# Tuning a minibinder against a clam fatty acid-binding protein

The binder covers a patch of helices, loops and strands on a fatty acid-binding protein type 2-like from Veneridae, a surface mixing methionines and phenylalanines with charged side chains. All structures and outcomes here come from a prediction model, and real binding may differ.

Target: MANDMKKFQEIFEGEWKWDRDENLVEAMKKMGNPEKEIEMFAGCKPTITFKLEGDYAFMNYEMVPGMGHKCTFKFNEEFDSKDELSGDNPTFHNKETATLTEDGVMVWVTKNQLTGPGKIDTYSEWFVKDGELHTPSSPLDDRSYKCNRIFKKVQK

Starting binder: KKKRYFFFFPRQYFLRLLVQFYKKLLKEKKKKGIDDKSEKLIAALKRLFNFIDDGDEDVDEEEFNELYDDALEAVIDYLKK

Modelled complex:
Amino acid sequence: MANDMKKFQEIFEGEWKWDRDENLVEAMKKMGNPEKEIEMFAGCKPTITFKLEGDYAFMNYEMVPGMGHKCTFKFNEEFDSKDELSGDNPTFHNKETATLTEDGVMVWVTKNQLTGPGKIDTYSEWFVKDGELHTPSSPLDDRSYKCNRIFKKVQK
Amino acid sequence: KKKRYFFFFPRQYFLRLLVQFYKKLLKEKKKKGIDDKSEKLIAALKRLFNFIDDGDEDVDEEEFNELYDDALEAVIDYLKK
Repeated sequence: MANDMKKFQEIFEGEWKWDRDENLVEAMKKMGNPEKEIEMFAGCKPTITFKLEGDYAFMNYEMVPGMGHKCTFKFNEEFDSKDELSGDNPTFHNKETATLTEDGVMVWVTKNQLTGPGKIDTYSEWFVKDGELHTPSSPLDDRSYKCNRIFKKVQK
Repeated sequence: KKKRYFFFFPRQYFLRLLVQFYKKLLKEKKKKGIDDKSEKLIAALKRLFNFIDDGDEDVDEEEFNELYDDALEAVIDYLKK
């Protein structure tokens, strides 16, 4: 909807740099993530870019500089998010839905479509508070594992 | 028993990151040749991804975990340079 896109642009548009985490390592330990995975994820300092591209919202999430997960989406419309080694064989496949609330919170639900071990659906709320982007996240079926990555806007 | 070692979005972002490393390193290998850490990482990622691509049955979780841990260690070593 055009109103959602204007609100998205007003709240989120720009470049955001990781600043700090809340409860990330503790939550990952509680969930049984391996120590090496926790070390690597917590050691990354991601950036997020949001913008409008035509009638779509765009996100680029770079966990490491130059290596980004990009998606283009509309609010309230489920979309596929895939990563492929080469050709048509996806290594990862998610169905994702983003919703923008009246209060300006972007609610993001991700449903993992892969077969095999470790499938987990996730829930997150992305919002700006006091000029900082917050991305609290948890398993879709268990909010007790909540953690938050917090970003500051890159000034240009 | 079925232990869930994939939890919420960090695990899936790690696997996406590993795919991106693999693609980047293959391009660099084609242009510049290779160093030892890059070759070790490519080999670890190739083993992991071949295992994932070939598995359309219940996967052996122990074997997956070993390949995943090897890939993580290789990425960590690569990032230290």

The 81-residue starting binder, our initial lead, makes contact mainly through its second and fourth helices and a nearby loop. Residues belong to the binder unless marked as the target's.

## R to H at position 11, F to S at position 21

R11 forms a salt bridge with target E37, and F21 rests on target M67. Which way does binding move?

Result: Predicted binding holds steady, so the lead stays. In a shifted pose, S21 only grazes target M67, but H11 hydrogen-bonds to target E37 and R4 supplies a salt bridge there, perhaps compensating.

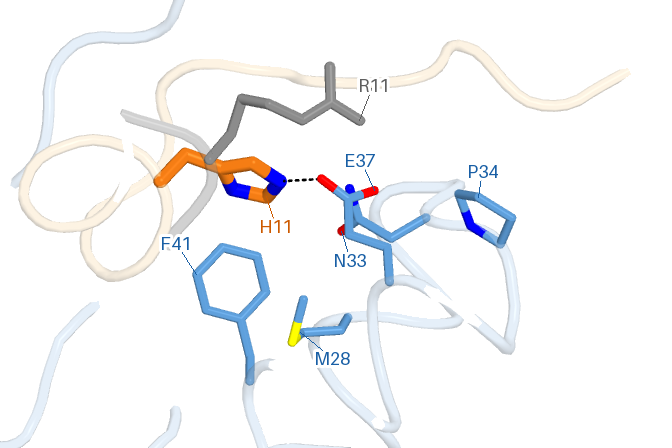
R to H at position 11 near target E37 and F41, with the old side chain gray, the new orange and the target blue. In every panel, a dashed line is a polar contact in that particular model; the text counts only contacts that most of the models share.

## F to I at position 7, L to Y at position 17

F7 contacts target I120, and L17 meets target V64 and M67. Is this a better or worse binder?

Result: Neither; it is predicted to be comparable and is not kept. The binder shifts, placing I7 on target M28 and Y17 on target M63, M67 and G68, apparently trading similar nonpolar contacts.

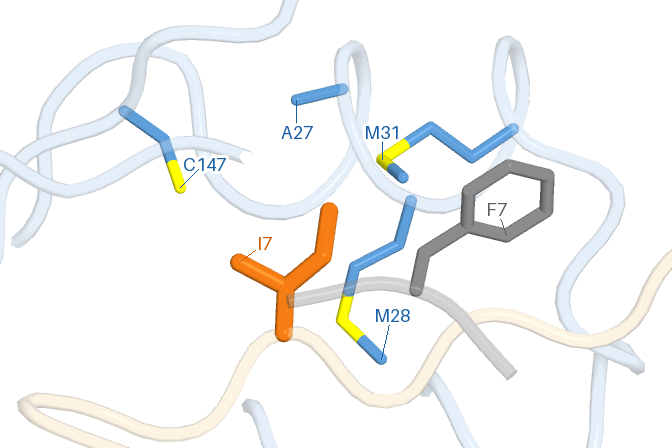
F to I at position 7, near target M28 and M31.

## F to Q at position 7, R to K at position 11

Loop residue F7 lies on target I120, while R11 pairs with target E37. Is the complex more or less stable?

Result: More stable in the model, making this the current lead. K11 keeps the salt bridge and Q7 skims the target. A shift brings Y13, L17 and F21 onto target F92, M63 and V64 respectively, which may explain the gain.

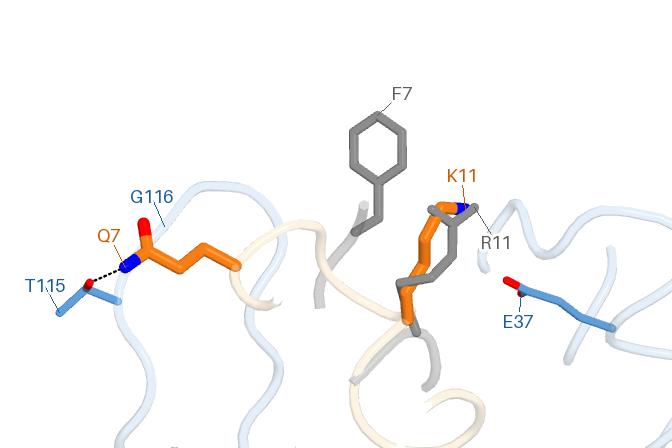
F to Q at position 7 and R to K at position 11, with target E37, T115 and G116.

## K to S at position 1, V to R at position 19, E to D at position 57

V19, in helix 2, touches target T91; loop residues K1 and E57 have no steady partner. How does this variant compare?

Result: It is predicted to far outperform the current lead and replaces it. No new side chain makes steady contact, so the cause is unclear, though the binder resettles with Y13 on target F41.

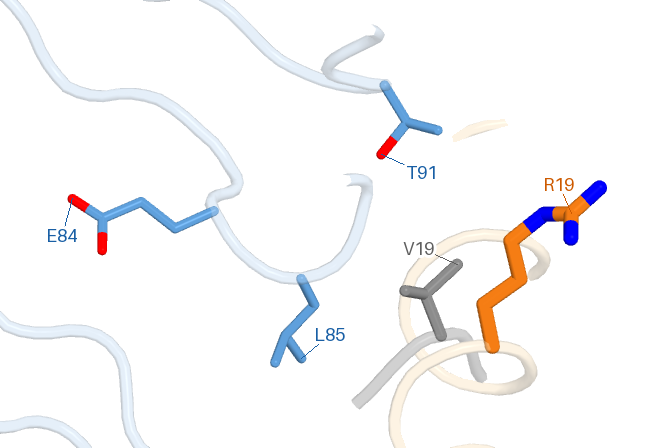
V to R at position 19, near target E84, L85 and T91.

## F to D at position 6, R to L at position 16, L to F at position 79

R16 lies against target D83, T91 and F92. F6 brushes target M31, and L79 the area around target M40. What is the likely effect?

Result: A large predicted loss, so the lead stands. D6 stays peripheral, F79 finds no steady partner, and L18 and F21 leave target M40. Setting nonpolar L16 against acidic target D83 may also hurt.

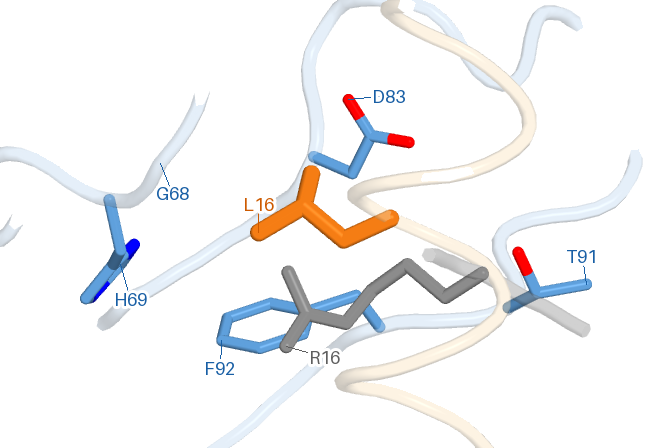
R to L at position 16, near target H69, D83 and F92.

## Q to N at position 7, K to Y at position 11, I to V at position 76

Q7 grazes target M31 and K11 target E37, while I76 nestles against target K36, E39 and M40. Does binding rise or fall?

Result: Predicted binding falls steeply, and the variant is dropped. The model cannot place it reliably, so contacts offer no explanation.

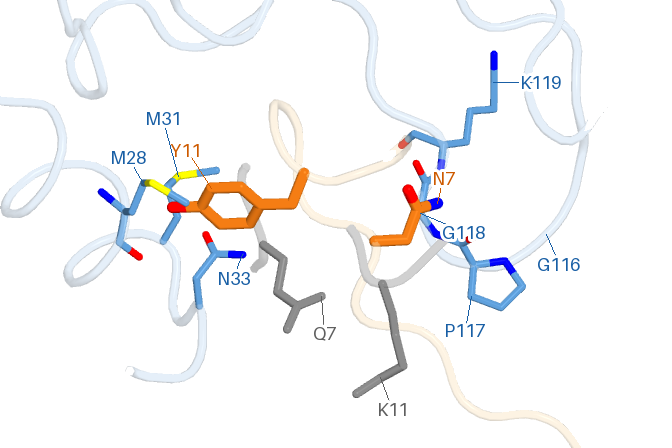
Q to N at position 7 and K to Y at position 11, overlaid on the earlier pose near target M31 and P117.

## Q to D at position 7, F to S at position 8, F to M at position 9

Q7 brushes target M31, F8 spreads across target M31, T122 and S137 to P139, and F9 covers target M28 and F41. Better binder or worse?

Result: About the same by prediction, so the lead stays. All the replacements make only glancing contact, suggesting that these aromatic rings are dispensable.

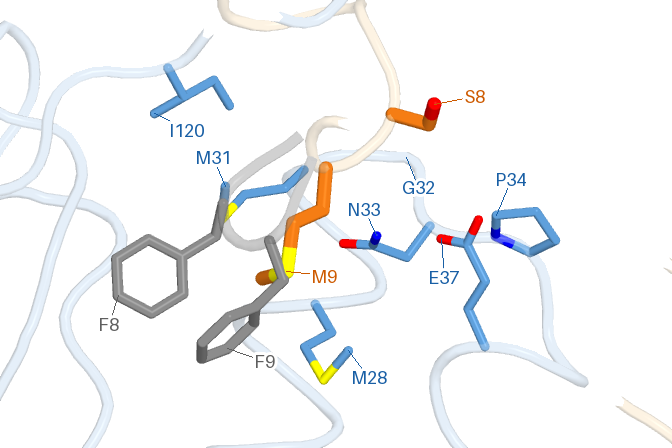
F to S at position 8 and F to M at position 9, near target M28, M31 and I120.

## F to S at position 8, P to V at position 10, Y to M at position 13

F8 covers target M31 and P139, P10 meets target G118, and Y13 meets target F41. What happens to the complex's stability?

Result: It is predicted to drop sharply, and the variant is discarded. S8 makes little contact, V10 moves onto target E37 and F41, and M13 meets target F41 and M63. The pose shifts, perhaps for want of rigid proline or the aromatic ring at 13.

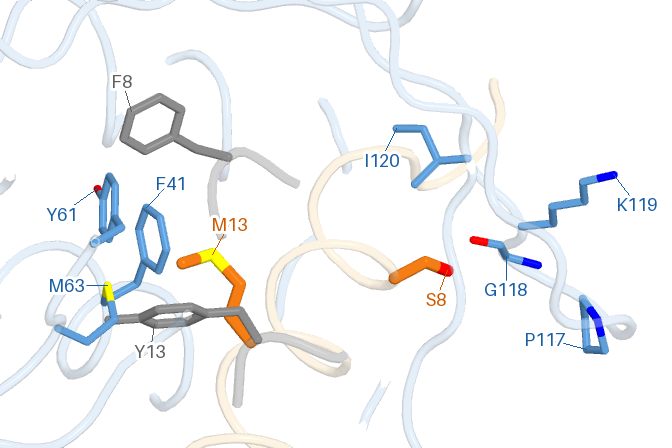
F to S at position 8 and Y to M at position 13, near target F41, M63 and I120.

## K to M at position 23, Y to T at position 68

K23 grazes target L85. Y68, in helix 4, leans on target E37 and hydrogen-bonds to it. How does this variant measure up?

Result: It is predicted to fall far short and is not kept. M23 settles on target L85 as the pose shifts, but threonine at 68 seems too short to keep the hydrogen bond.

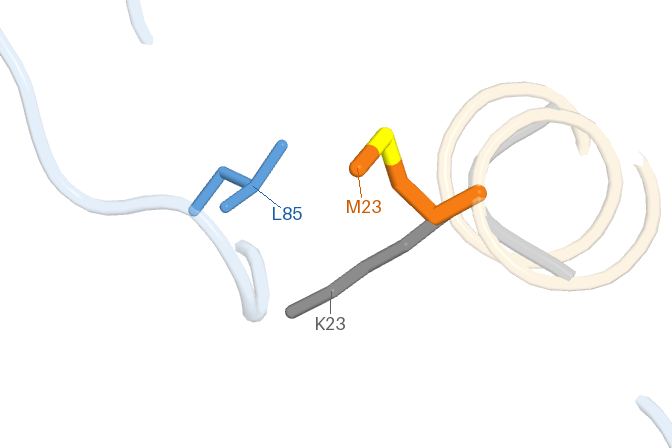
K to M at position 23, beside target L85.

## L to I at position 18, F to Y at position 21

Both old residues touch target M40, and F21 also reaches target V64 and M67. What effect is likely?

Result: A large predicted loss, with no dependable pose; the lead stands. Isoleucine's branching near the backbone or tyrosine's hydroxyl might disturb this greasy patch, but that is conjecture.

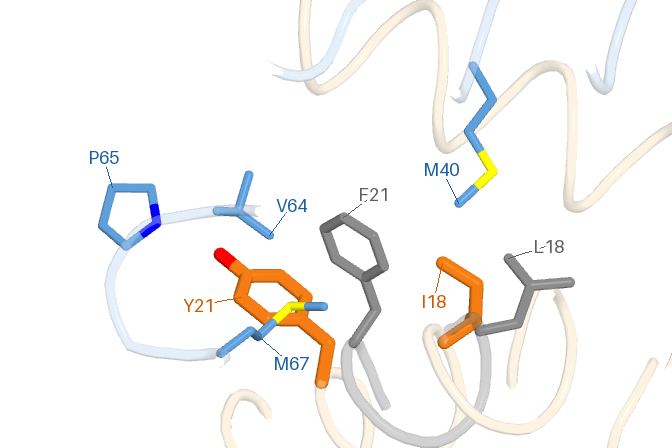
L to I at position 18 and F to Y at position 21, overlaid on the earlier pose near target M40 and V64.

## L to I at position 17, L to F at position 79

L17 presses on target M40, which L79 only brushes. In which direction does binding go?

Result: Far downward in the prediction, so neither mutation is kept. I17 moves to target M63, M67 and G68, Y13 leaves target F41, and F79 again lacks steady contact. Either new shape may unseat the helices.

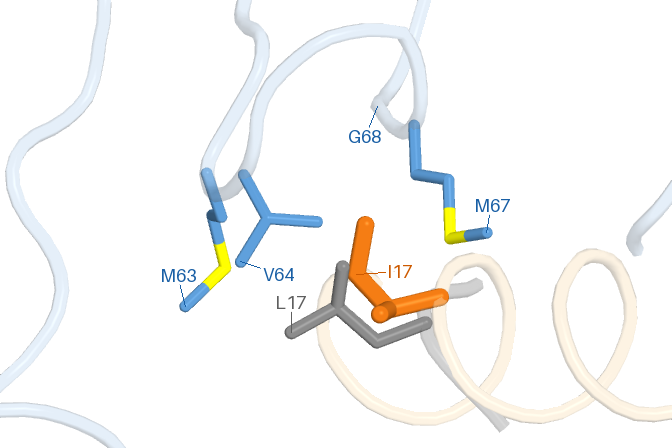
L to I at position 17, near target M63, V64 and M67.

## F to S at position 8, V to A at position 75

F8 lies across target M31 and P139, and V75, in helix 4, touches target M40. Does this make a better or worse binder?

Result: A better one by prediction, and it becomes the current lead. S8 has no steady partner, while A75 still meets target M40. The smaller residues may let helix 2 settle: Q20 gains a hydrogen bond to the backbone of target M67, and F21 reaches target C44.

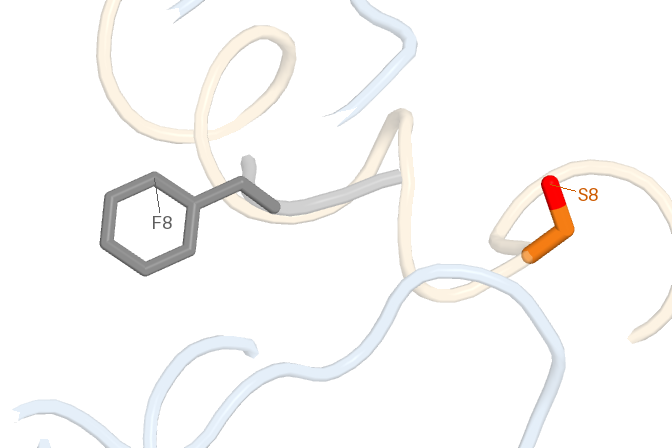
F to S at position 8, with no target residue close enough to draw.

## Y to L at position 13, I to A at position 76

Y13 rests on target F41, and I76 on target K36, E39 and M40. Is the complex more or less stable?

Result: Much less stable in the model; the lead stays. Both smaller side chains only skim the target, and L17 and L18 slip off target M40, suggesting lost hydrophobic support.

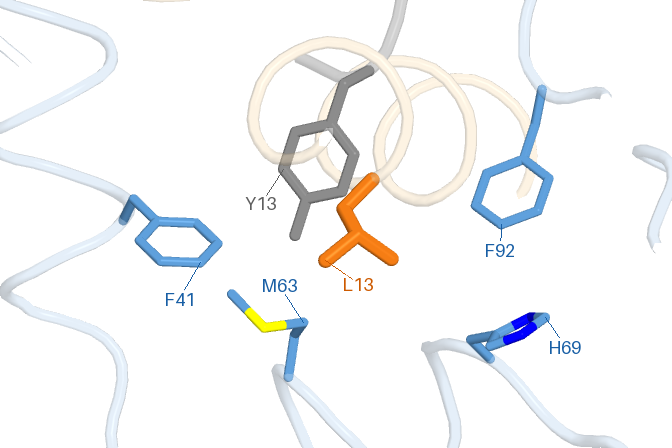
Y to L at position 13, near target F41, H69 and F92.

## F to M at position 9, P to V at position 10, E to D at position 61

P10 sits against target G118; F9 and E61 have no steady contact. How does this compare with the current lead?

Result: It is predicted to do far worse and is dropped. M9 grazes target T122, D61 stays free, and V10 moves to target M28 and E37. Y13, L17 and L18 lose contacts, hinting again that proline helps position helix 2.

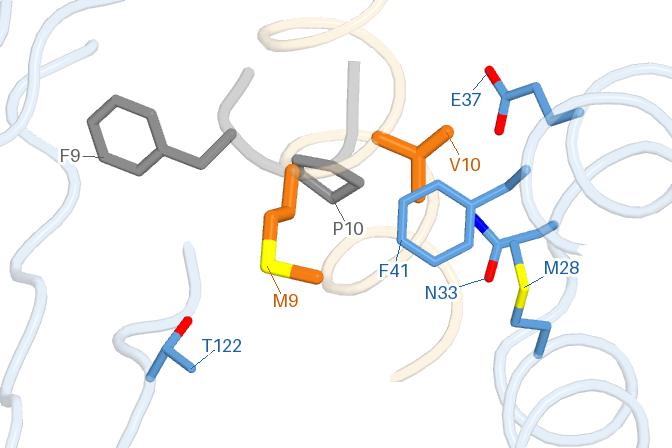
F to M at position 9 and P to V at position 10, near target M28, E37 and T122.

## R to W at position 16, L to Y at position 17

R16 forms a salt bridge with target D83 and touches target L85 and F92. L17 meets target M40 and M63. What is the likely effect?

Result: A large predicted loss, leaving the lead unchanged. W16 hydrogen-bonds to target D83 but cannot pair charges, and Y17 swaps target M40 for M67. Since an earlier pose tolerated Y17, losing arginine may matter more.

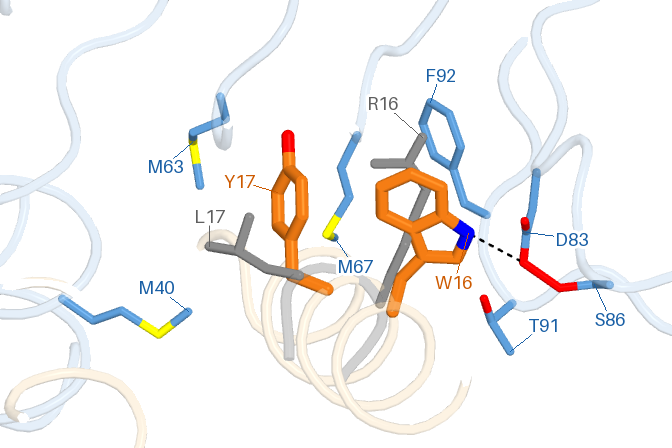
R to W at position 16 and L to Y at position 17, near target M40, M63 and D83.

## R to I at position 19, F to Y at position 21

R19 now touches target L85, and F21 lies on target C44 and V64. Which way does binding move?

Result: Predicted binding deteriorates greatly, and the lead stands. Y21 meets target M40 and V64. I19 moves against target D83 and T91, possibly displacing R16, whose salt bridge disappears.

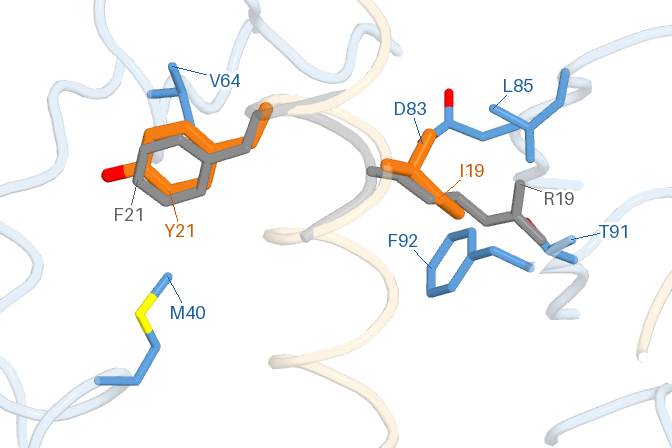
R to I at position 19 and F to Y at position 21, near target M40, V64 and D83.

## F to Y at position 14, D to E at position 69, A to S at position 75

F14 contacts target E37 and F41, D69 grazes target K36, and A75 touches target M40. Better binder or worse?

Result: Worse by prediction, so it is not kept. Y14 and S75 retain those partners and E69 gains a salt bridge with target K36, but Q20 loses its hydrogen bond. The added hydroxyls may suit their nonpolar neighbors poorly.

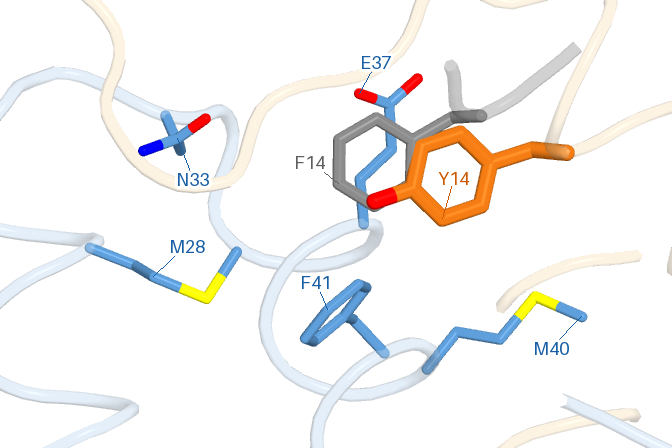
F to Y at position 14, near target E37, M40 and F41.

## What the predictions favor

The best design carries S1, Q7, S8, K11, R19, D57 and A75. It is predicted to bind far better than the start, with a confidently modelled interface.

Final binder: SKKRYFQSFPKQYFLRLLRQFYKKLLKEKKKKGIDDKSEKLIAALKRLFNFIDDGDDDVDEEEFNELYDDALEAAIDYLKK

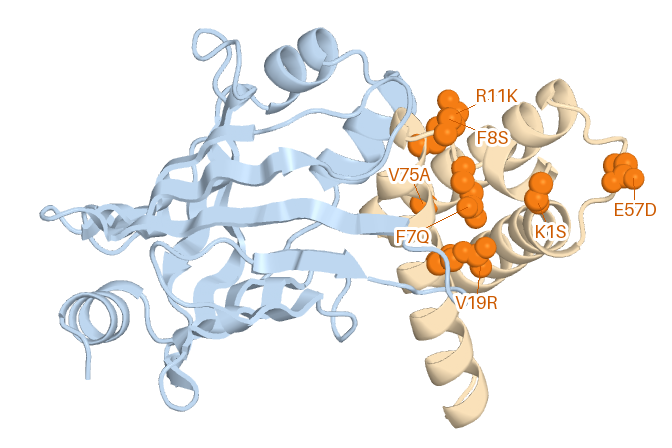
The final complex, with the target pale blue, the binder pale orange and changed side chains as orange spheres.

Mutations always came in groups, so individual preferences are inferences. The predictions favor a hydrophobic center: L17, L18, L72, small A75, I76 and L79 around target M40, aromatic Y13 and F14 on target F41, and F21 on target C44 and V64.

Around it, they favor complementary polar groups: R16 with target D83, Y68 with target E37, E73 with target K36, and K80 with target E39. Q20 and K24 hydrogen-bond to the target backbone at M67 and P65. Loop positions 7 and 8 can be polar.

Changes to avoid, judging by the predicted losses, include replacing P10 or R16, shrinking Y13, Y68 or I76, and putting tyrosine at 21 or phenylalanine at 79.